The target is a START-like domain-containing protein from Bacteroidales.

Target sequence: MNKEKYIIEYSLNNVSPSVLWTYVGTVNGLADWFADTVTADGKEYTFFWNKMPQTAHQIGYRSGVFIRFRWDEEDVDTKSYFEFRINVIELTGDVILEITDYAYPDEKRDSIDLWNRQISSLRQRLGA

Starting minibinder: MSLLFRAAAFLLDALREGIMSPEEVLSRFAARLERWVRRNPNGDSEAAEILNRFKRRVEEIASQ

A model of the two together, with the target as the first chain:
Amino acid sequence: MNKEKYIIEYSLNNVSPSVLWTYVGTVNGLADWFADTVTADGKEYTFFWNKMPQTAHQIGYRSGVFIRFRWDEEDVDTKSYFEFRINVIELTGDVILEITDYAYPDEKRDSIDLWNRQISSLRQRLGA
Amino acid sequence: MSLLFRAAAFLLDALREGIMSPEEVLSRFAARLERWVRRNPNGDSEAAEILNRFKRRVEEIASQ
Repeated sequence: MNKEKYIIEYSLNNVSPSVLWTYVGTVNGLADWFADTVTADGKEYTFFWNKMPQTAHQIGYRSGVFIRFRWDEEDVDTKSYFEFRINVIELTGDVILEITDYAYPDEKRDSIDLWNRQISSLRQRLGA
Repeated sequence: MSLLFRAAAFLLDALREGIMSPEEVLSRFAARLERWVRRNPNGDSEAAEILNRFKRRVEEIASQ
């Protein structure tokens, strides 16, 4: 059974795109909401939850726009990744955080629920 | 694997806040771990350690 790609959009309209980038595109920012601790050595990232390390490789990056990761424990034949992308709507100035992820069909709802909880933490950090 | 560990963190937070009982937290984590094991060829060998680590964290929080 293959993982399915899904995309979630979160509107963060009272947030500067540059400030949002400091939380989603940097080691220290990700450690404020996404994981308990984050370390990086080049493109090799280690995320800690409850002192348990999970390693990922940064596979895409454009400063201020997006950062993309692949978990090292994923099957190398899969195309799975997760991504944080900042979109700004030109006409309104609305700031959208777009999360791309992959999940098995029977875990997709749980995965979305977890993103919602993690993004709730991010909103609290941002005052949004 | 990351979904499993991210879920663990939020279940333990729910336990700390008194939103979930130790029994419900363990049940939800075990269900997620079982799904992970079915999908990972080497999962059986890791599952016991992962579950024991989680159980220890639950016990530590419940005793506070």

All structures and effects described here are computed predictions, not measurements, and real binding may differ.

## Variant 1: positions 1, 5 and 7

Problem: What happens when the binder changes methionine 1 to arginine in its opening loop, plus phenylalanine 5 to histidine and alanine 7 to phenylalanine in helix 1?

Solution: Predicted affinity increases, and this variant becomes the reference, the design that further mutations build on. The starting binder has no reliable placement, but now His5 rests against the target's Met52 and Gln54, Phe7 meets its Asp110, and Arg1 grazes its Gln54, Glu73 and Glu74. This comparison cannot divide the credit.

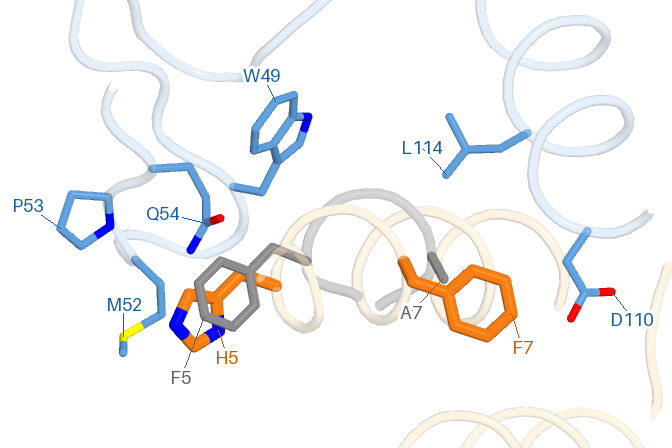
Phenylalanine 5 to histidine and alanine 7 to phenylalanine, with old side chains gray, new ones orange, and target residues including Met52, Gln54 and Asp110 blue. The close-ups each come from a single predicted structure, whose polar contacts are dashed; a bond that most other predictions lack is treated as absent in the text.

## Variant 2: positions 7 and 35

Problem: What about phenylalanine 7 to valine, with arginine 35 to leucine in helix 2?

Solution: The variant is predicted to bind more weakly, and its placement becomes uncertain. In the reference, Arg35 forms salt bridges with target Glu107 and Asp110, which uncharged leucine cannot do. Shrinking Phe7 may also contribute.

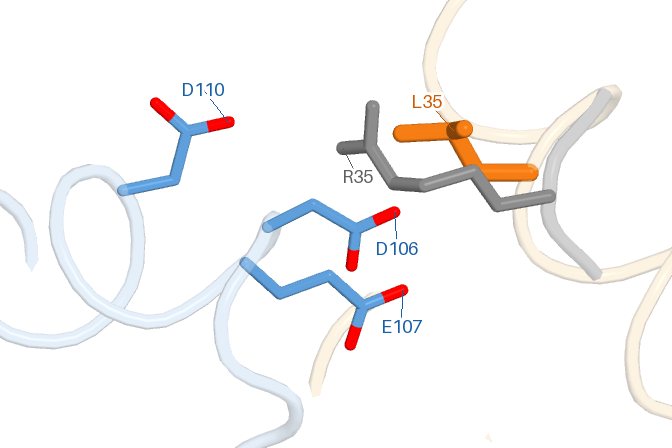
Arginine 35 to leucine, near target Asp106, Glu107 and Asp110.

## Variant 3: positions 6, 7 and 12

Problem: How does helix 1 take arginine 6 to methionine, phenylalanine 7 to isoleucine and leucine 12 to isoleucine?

Solution: Predicted affinity decreases sharply, with no dependable pose. The reference's Arg6 lies against target Phe34, Trp49, Leu114 and Trp115 and hydrogen-bonds to Gln118, whereas its Leu12 only brushes target Asn50. Losing arginine's polar tip is a plausible cause, though Phe7 is lost too.

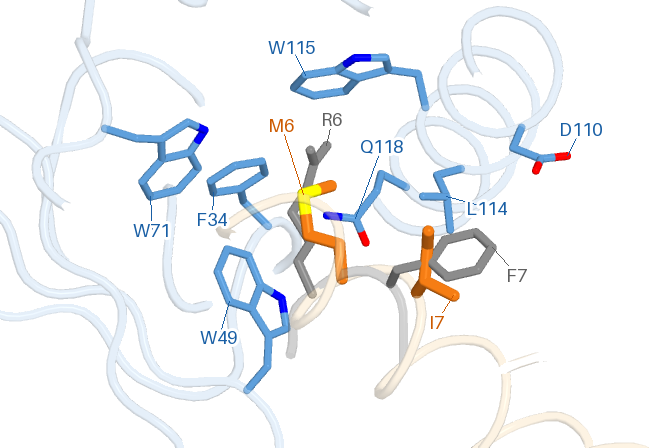
Arginine 6 to methionine and phenylalanine 7 to isoleucine, with target Trp49, Asp110, Trp115 and Gln118.

## Variant 4: positions 1 and 28

Problem: What follows from arginine 1 to asparagine, with arginine 28 to serine in helix 2?

Solution: This pair underperforms in silico, leaving the binding mode unresolved. Binder Arg1 makes only glancing contact, so the likelier cost is the salt bridge from Arg28 to target Asp110, which short, neutral serine cannot replace.

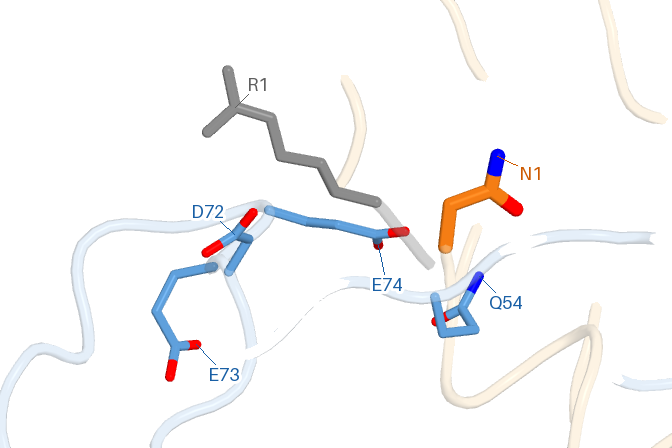
Arginine 1 to asparagine, overlaid on the reference pose near target Gln54, Glu73 and Glu74.

## Variant 5: positions 3, 10 and 40

Problem: How does phenylalanine 10 to valine in helix 1 fare alongside the loop mutations leucine 3 to tyrosine and asparagine 40 to lysine?

Solution: Weaker binding is predicted, without a clear pose. In the reference, Phe10 covers target Asp113, Leu114 and Arg117, Leu3 leans on target Trp71, and Asn40 has no consistent partner. Valine may be too small to stand in for the ring, but its effect is not isolated.

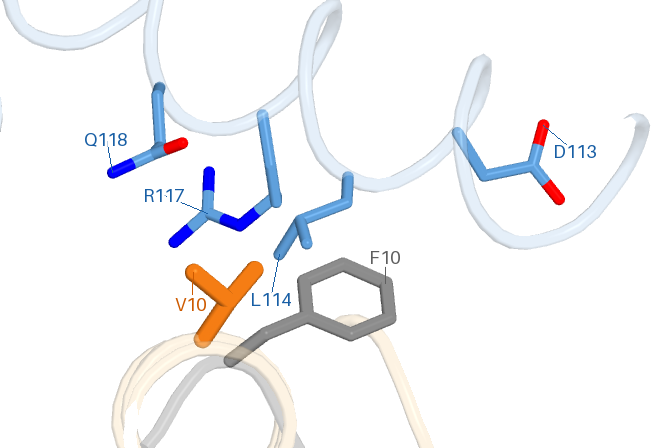
Phenylalanine 10 to valine, beside target Asp113, Leu114 and Arg117.

## Variant 6: position 6

Problem: What does arginine 6 to tyrosine do alone?

Solution: Predicted affinity decreases, and the binder cannot be placed reliably. A ring might seem suited to the target's Phe34, Trp49 and Trp115. However, arginine can lay its positive charge against aromatic faces while bending to reach target Gln118, a combination tyrosine probably cannot match.

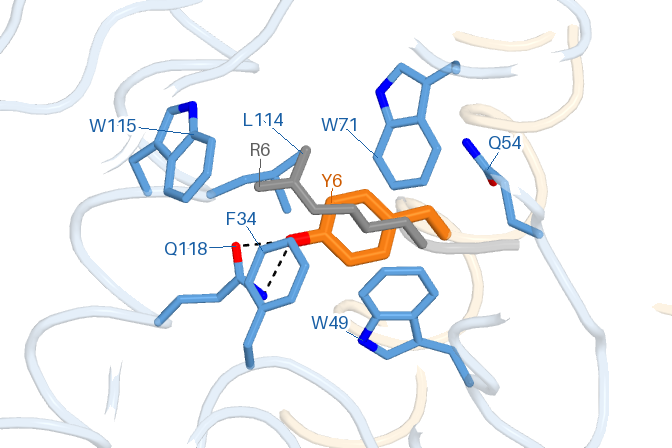
Arginine 6 to tyrosine, among target Phe34, Trp49, Trp115 and Gln118.

## Variant 7: positions 1, 12 and 35

Problem: What comes of arginine 1 to methionine, leucine 12 to methionine and arginine 35 to valine?

Solution: The trio is predicted to bind more weakly, with no settled pose. Binder positions 1 and 12 hardly engage the target, so suspicion falls on losing Arg35's charge pairing with target Glu107 and Asp110.

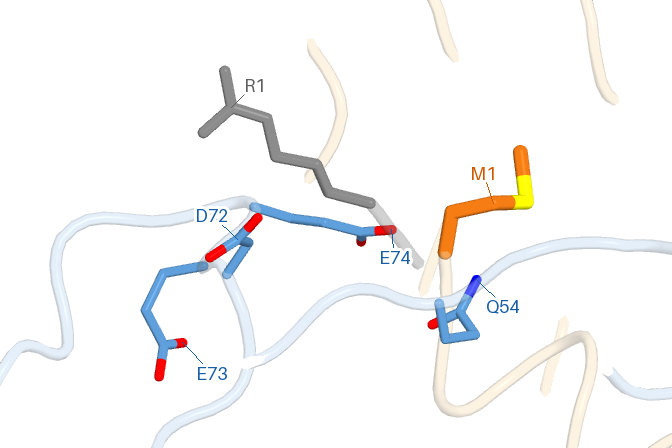
Arginine 1 to methionine, overlaid on the reference pose near target Gln54, Glu73 and Glu74.

## Variant 8: positions 6 and 28

Problem: How do arginine 6 to tryptophan and arginine 28 to asparagine compare with the reference?

Solution: They underperform in silico, and the docking is uncertain. Rigid tryptophan may fit poorly among the target's aromatic residues, while asparagine cannot form a salt bridge with its Asp110. Either could be responsible.

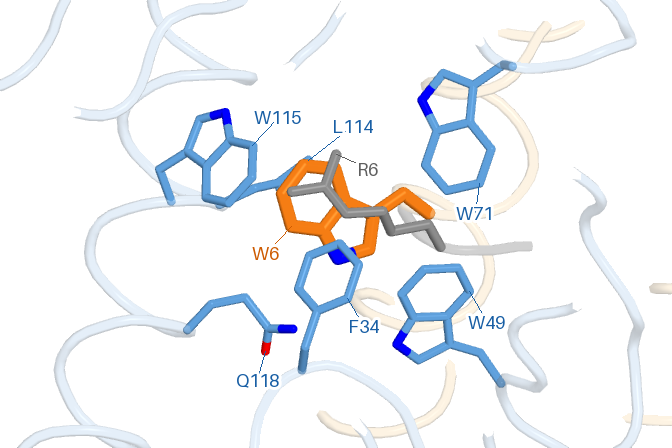
Arginine 6 to tryptophan, among target Phe34, Trp49 and Trp115.

## Variant 9: position 7

Problem: What is the effect of phenylalanine 7 to leucine alone?

Solution: Predicted affinity falls, and the pose becomes unreliable. Leucine is also hydrophobic, so the binder's Phe7 probably offers something more, perhaps the reach and flat face of its ring against target Asp110.

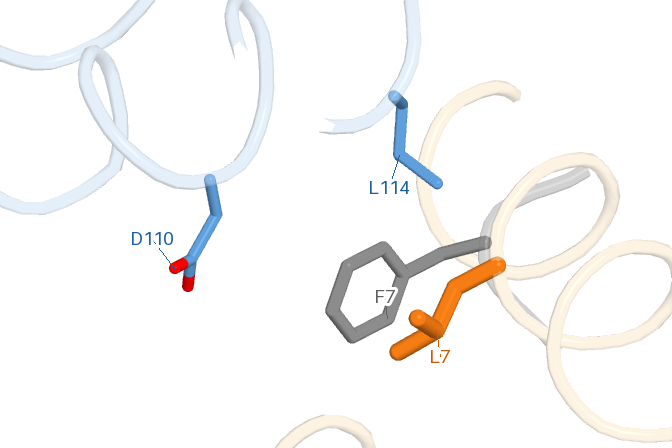
Phenylalanine 7 to leucine, beside target Asp110 and Leu114.

## Variant 10: position 7 again

Problem: And phenylalanine 7 to threonine?

Solution: This variant is also predicted to bind more weakly and lacks a clear placement. Threonine could in principle hydrogen-bond to target Asp110, yet every smaller residue tried here accompanies a poorer prediction, suggesting that the ring matters.

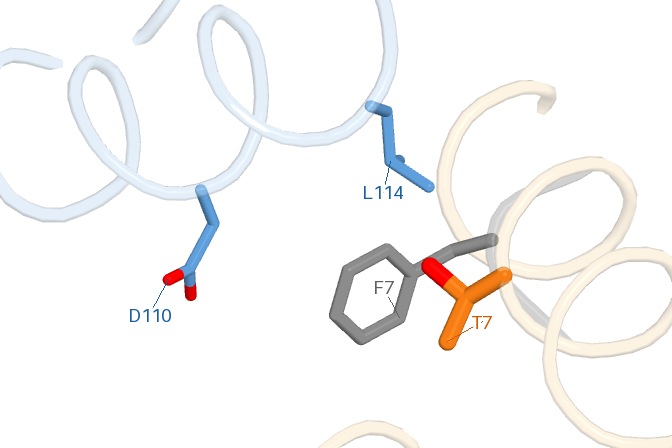
Phenylalanine 7 to threonine, beside target Asp110 and Leu114.

## Variant 11: position 14

Problem: What does alanine 14 to leucine do in helix 1?

Solution: The variant is predicted to bind much more tightly and becomes the reference. Alanine scarcely reaches target Arg117, whereas leucine settles against it, plausibly burying the hydrocarbon part of that side chain. Elsewhere, binder Arg57 gains a hydrogen bond to target Asn50, and binder Ser2 loses one to target Glu74.

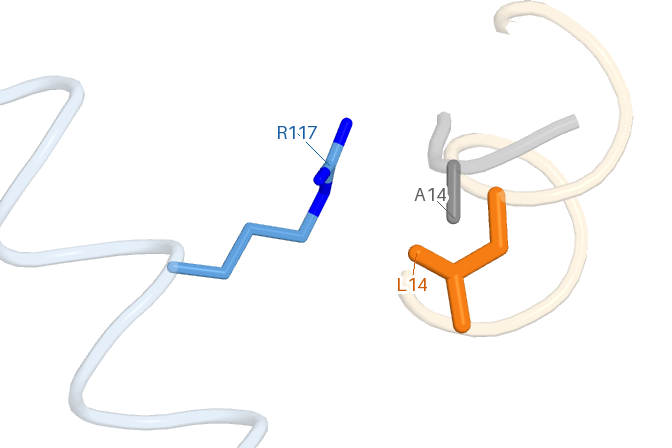
Alanine 14 to leucine, beside target Arg117.

## Variant 12: positions 1, 3 and 5

Problem: What happens with arginine 1 to methionine, leucine 3 to threonine and histidine 5 to phenylalanine?

Solution: Predicted affinity decreases. Binder Thr3 only skims target Trp71, where leucine sits snugly. Phe5 keeps contact with target Met52 and Gln54 but loses histidine's backbone hydrogen bond to the latter. Position 1 stays peripheral, and binder Arg35 loses its packing against target Glu107. These losses may add up.

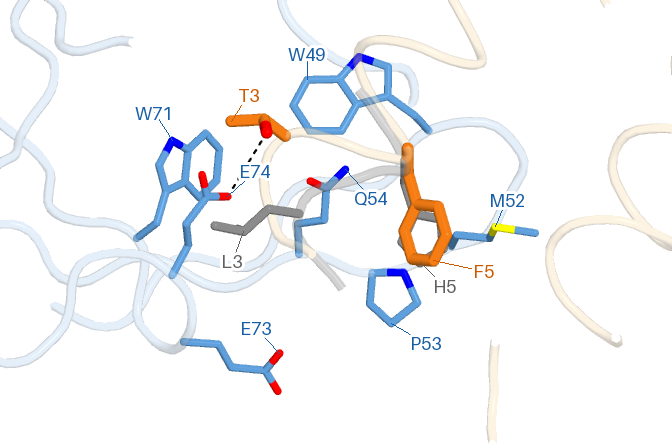
Histidine 5 to phenylalanine and leucine 3 to threonine, with target Met52, Gln54 and Trp71.

## Variant 13: positions 13 and 17

Problem: How do aspartate 13 to serine and glutamate 17 to aspartate fare in helix 1?

Solution: The pair outperforms the reference in silico and is carried forward. Where Asp13 only grazes target Arg117, Ser13 hydrogen-bonds to it, including through backbone. Asp17 preserves the salt bridge to that arginine, and binder Asn40 now nestles against target Glu74. The new hydrogen bonding may explain the gain, although neither mutation is tested alone.

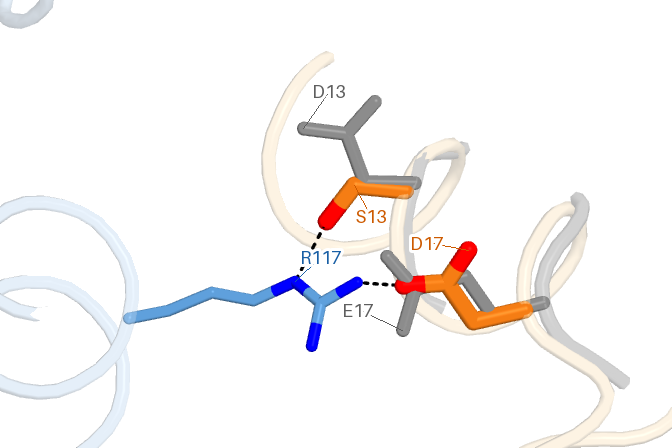
Aspartate 13 to serine and glutamate 17 to aspartate, around target Arg117.

## Variant 14: positions 3 and 32

Problem: What about leucine 3 to glutamine, with arginine 32 to tyrosine in helix 2?

Solution: Much weaker binding is predicted. Gln3 still lies against target Trp71, but Tyr32 gives up arginine's salt bridges to target Glu107 and Asp110, the likelier cost. Binder Arg6 also loses a backbone hydrogen bond to target Gln54, and Asn40 its packing against target Glu74.

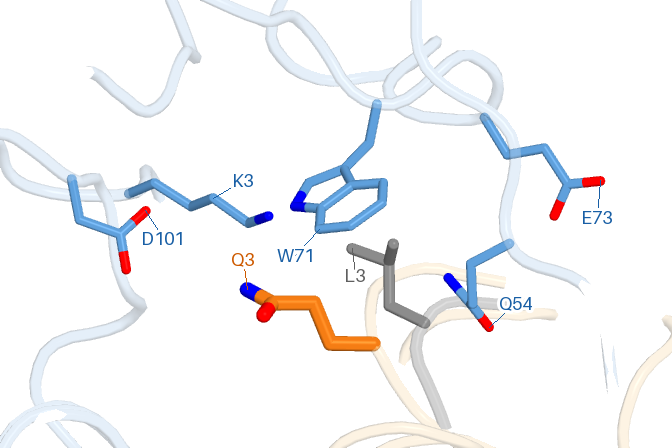
Leucine 3 to glutamine, near target Gln54, Trp71 and Glu73.

## Variant 15: positions 9 and 14

Problem: What do alanine 9 to asparagine and leucine 14 to tyrosine do in helix 1?

Solution: They underperform in silico, and the binder shifts. Asn9 keeps target Trp49 and adds contacts with its Asn50 and Met52, while Tyr14 only brushes its Arg117. Binder Arg6 and Phe7 gain packing, but Leu3 leaves target Trp71 and His5 loses its hold on target Met52 and its hydrogen bond to Gln54. The new contacts apparently do not repay those lost.

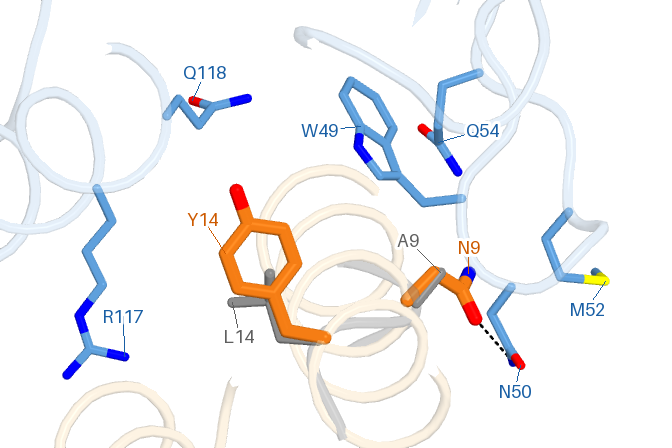
Alanine 9 to asparagine and leucine 14 to tyrosine, with the reference overlaid on the new pose near target Trp49, Asn50 and Arg117.

## Variant 16: position 11

Problem: What results from leucine 11 to tyrosine in helix 1?

Solution: Predicted affinity decreases steeply. Binder Leu11 has no persistent target contact, whereas Tyr11 touches and hydrogen-bonds to target Asp110. Binder Phe7 also gains packing, while Asn40 loses its packing against target Glu74. These contacts do not explain so large a drop; leucine may support the binder's own fold.

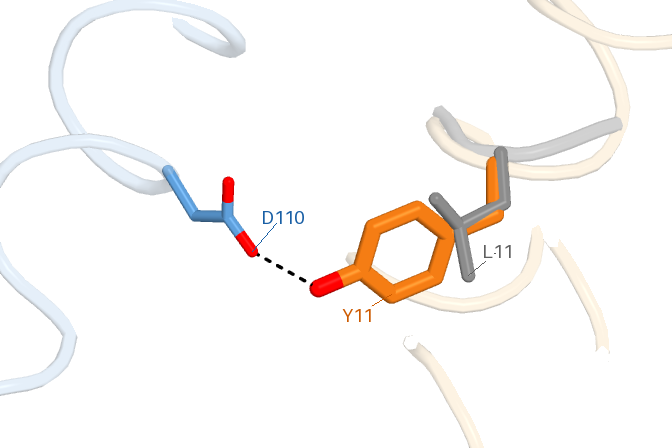
Leucine 11 to tyrosine, beside target Asp110.

## What the predictions favor

The best design is variant 13, predicted to bind much more tightly than the start. It combines the mutations of variants 1, 11 and 13.

Final sequence: RSLLHRFAAFLLSLLRDGIMSPEEVLSRFAARLERWVRRNPNGDSEAAEILNRFKRRVEEIASQ

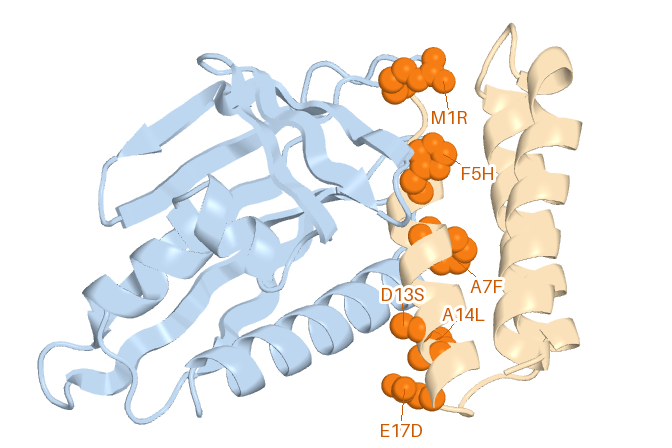
The final complex, with the target pale blue, the binder pale orange, and side chains that differ from the start as orange spheres.

On binder helix 1, the predictions favor arginine at position 6 among the target's aromatic residues, and phenylalanine at 7 against its Asp110. Around target Arg117, they favor leucine at 14, a small hydrogen-bonding residue at 13 and an acid at 17. Single mutations support the choices at 6, 7 and 14. Evidence for the others comes from combined changes, as it does for binder Leu3 on target Trp71, His5 on target Met52 and Gln54, and Phe10 on target Leu114.

On helix 2, they favor positive charge, with arginines at 28, 32 and 35 facing target Glu107 and Asp110. Binder Arg39, never varied, joins them.

The changes to avoid, by these predictions, are removing those charges, shrinking Phe7, and placing aromatic rings at 6 or 11, even when a substitution adds contacts.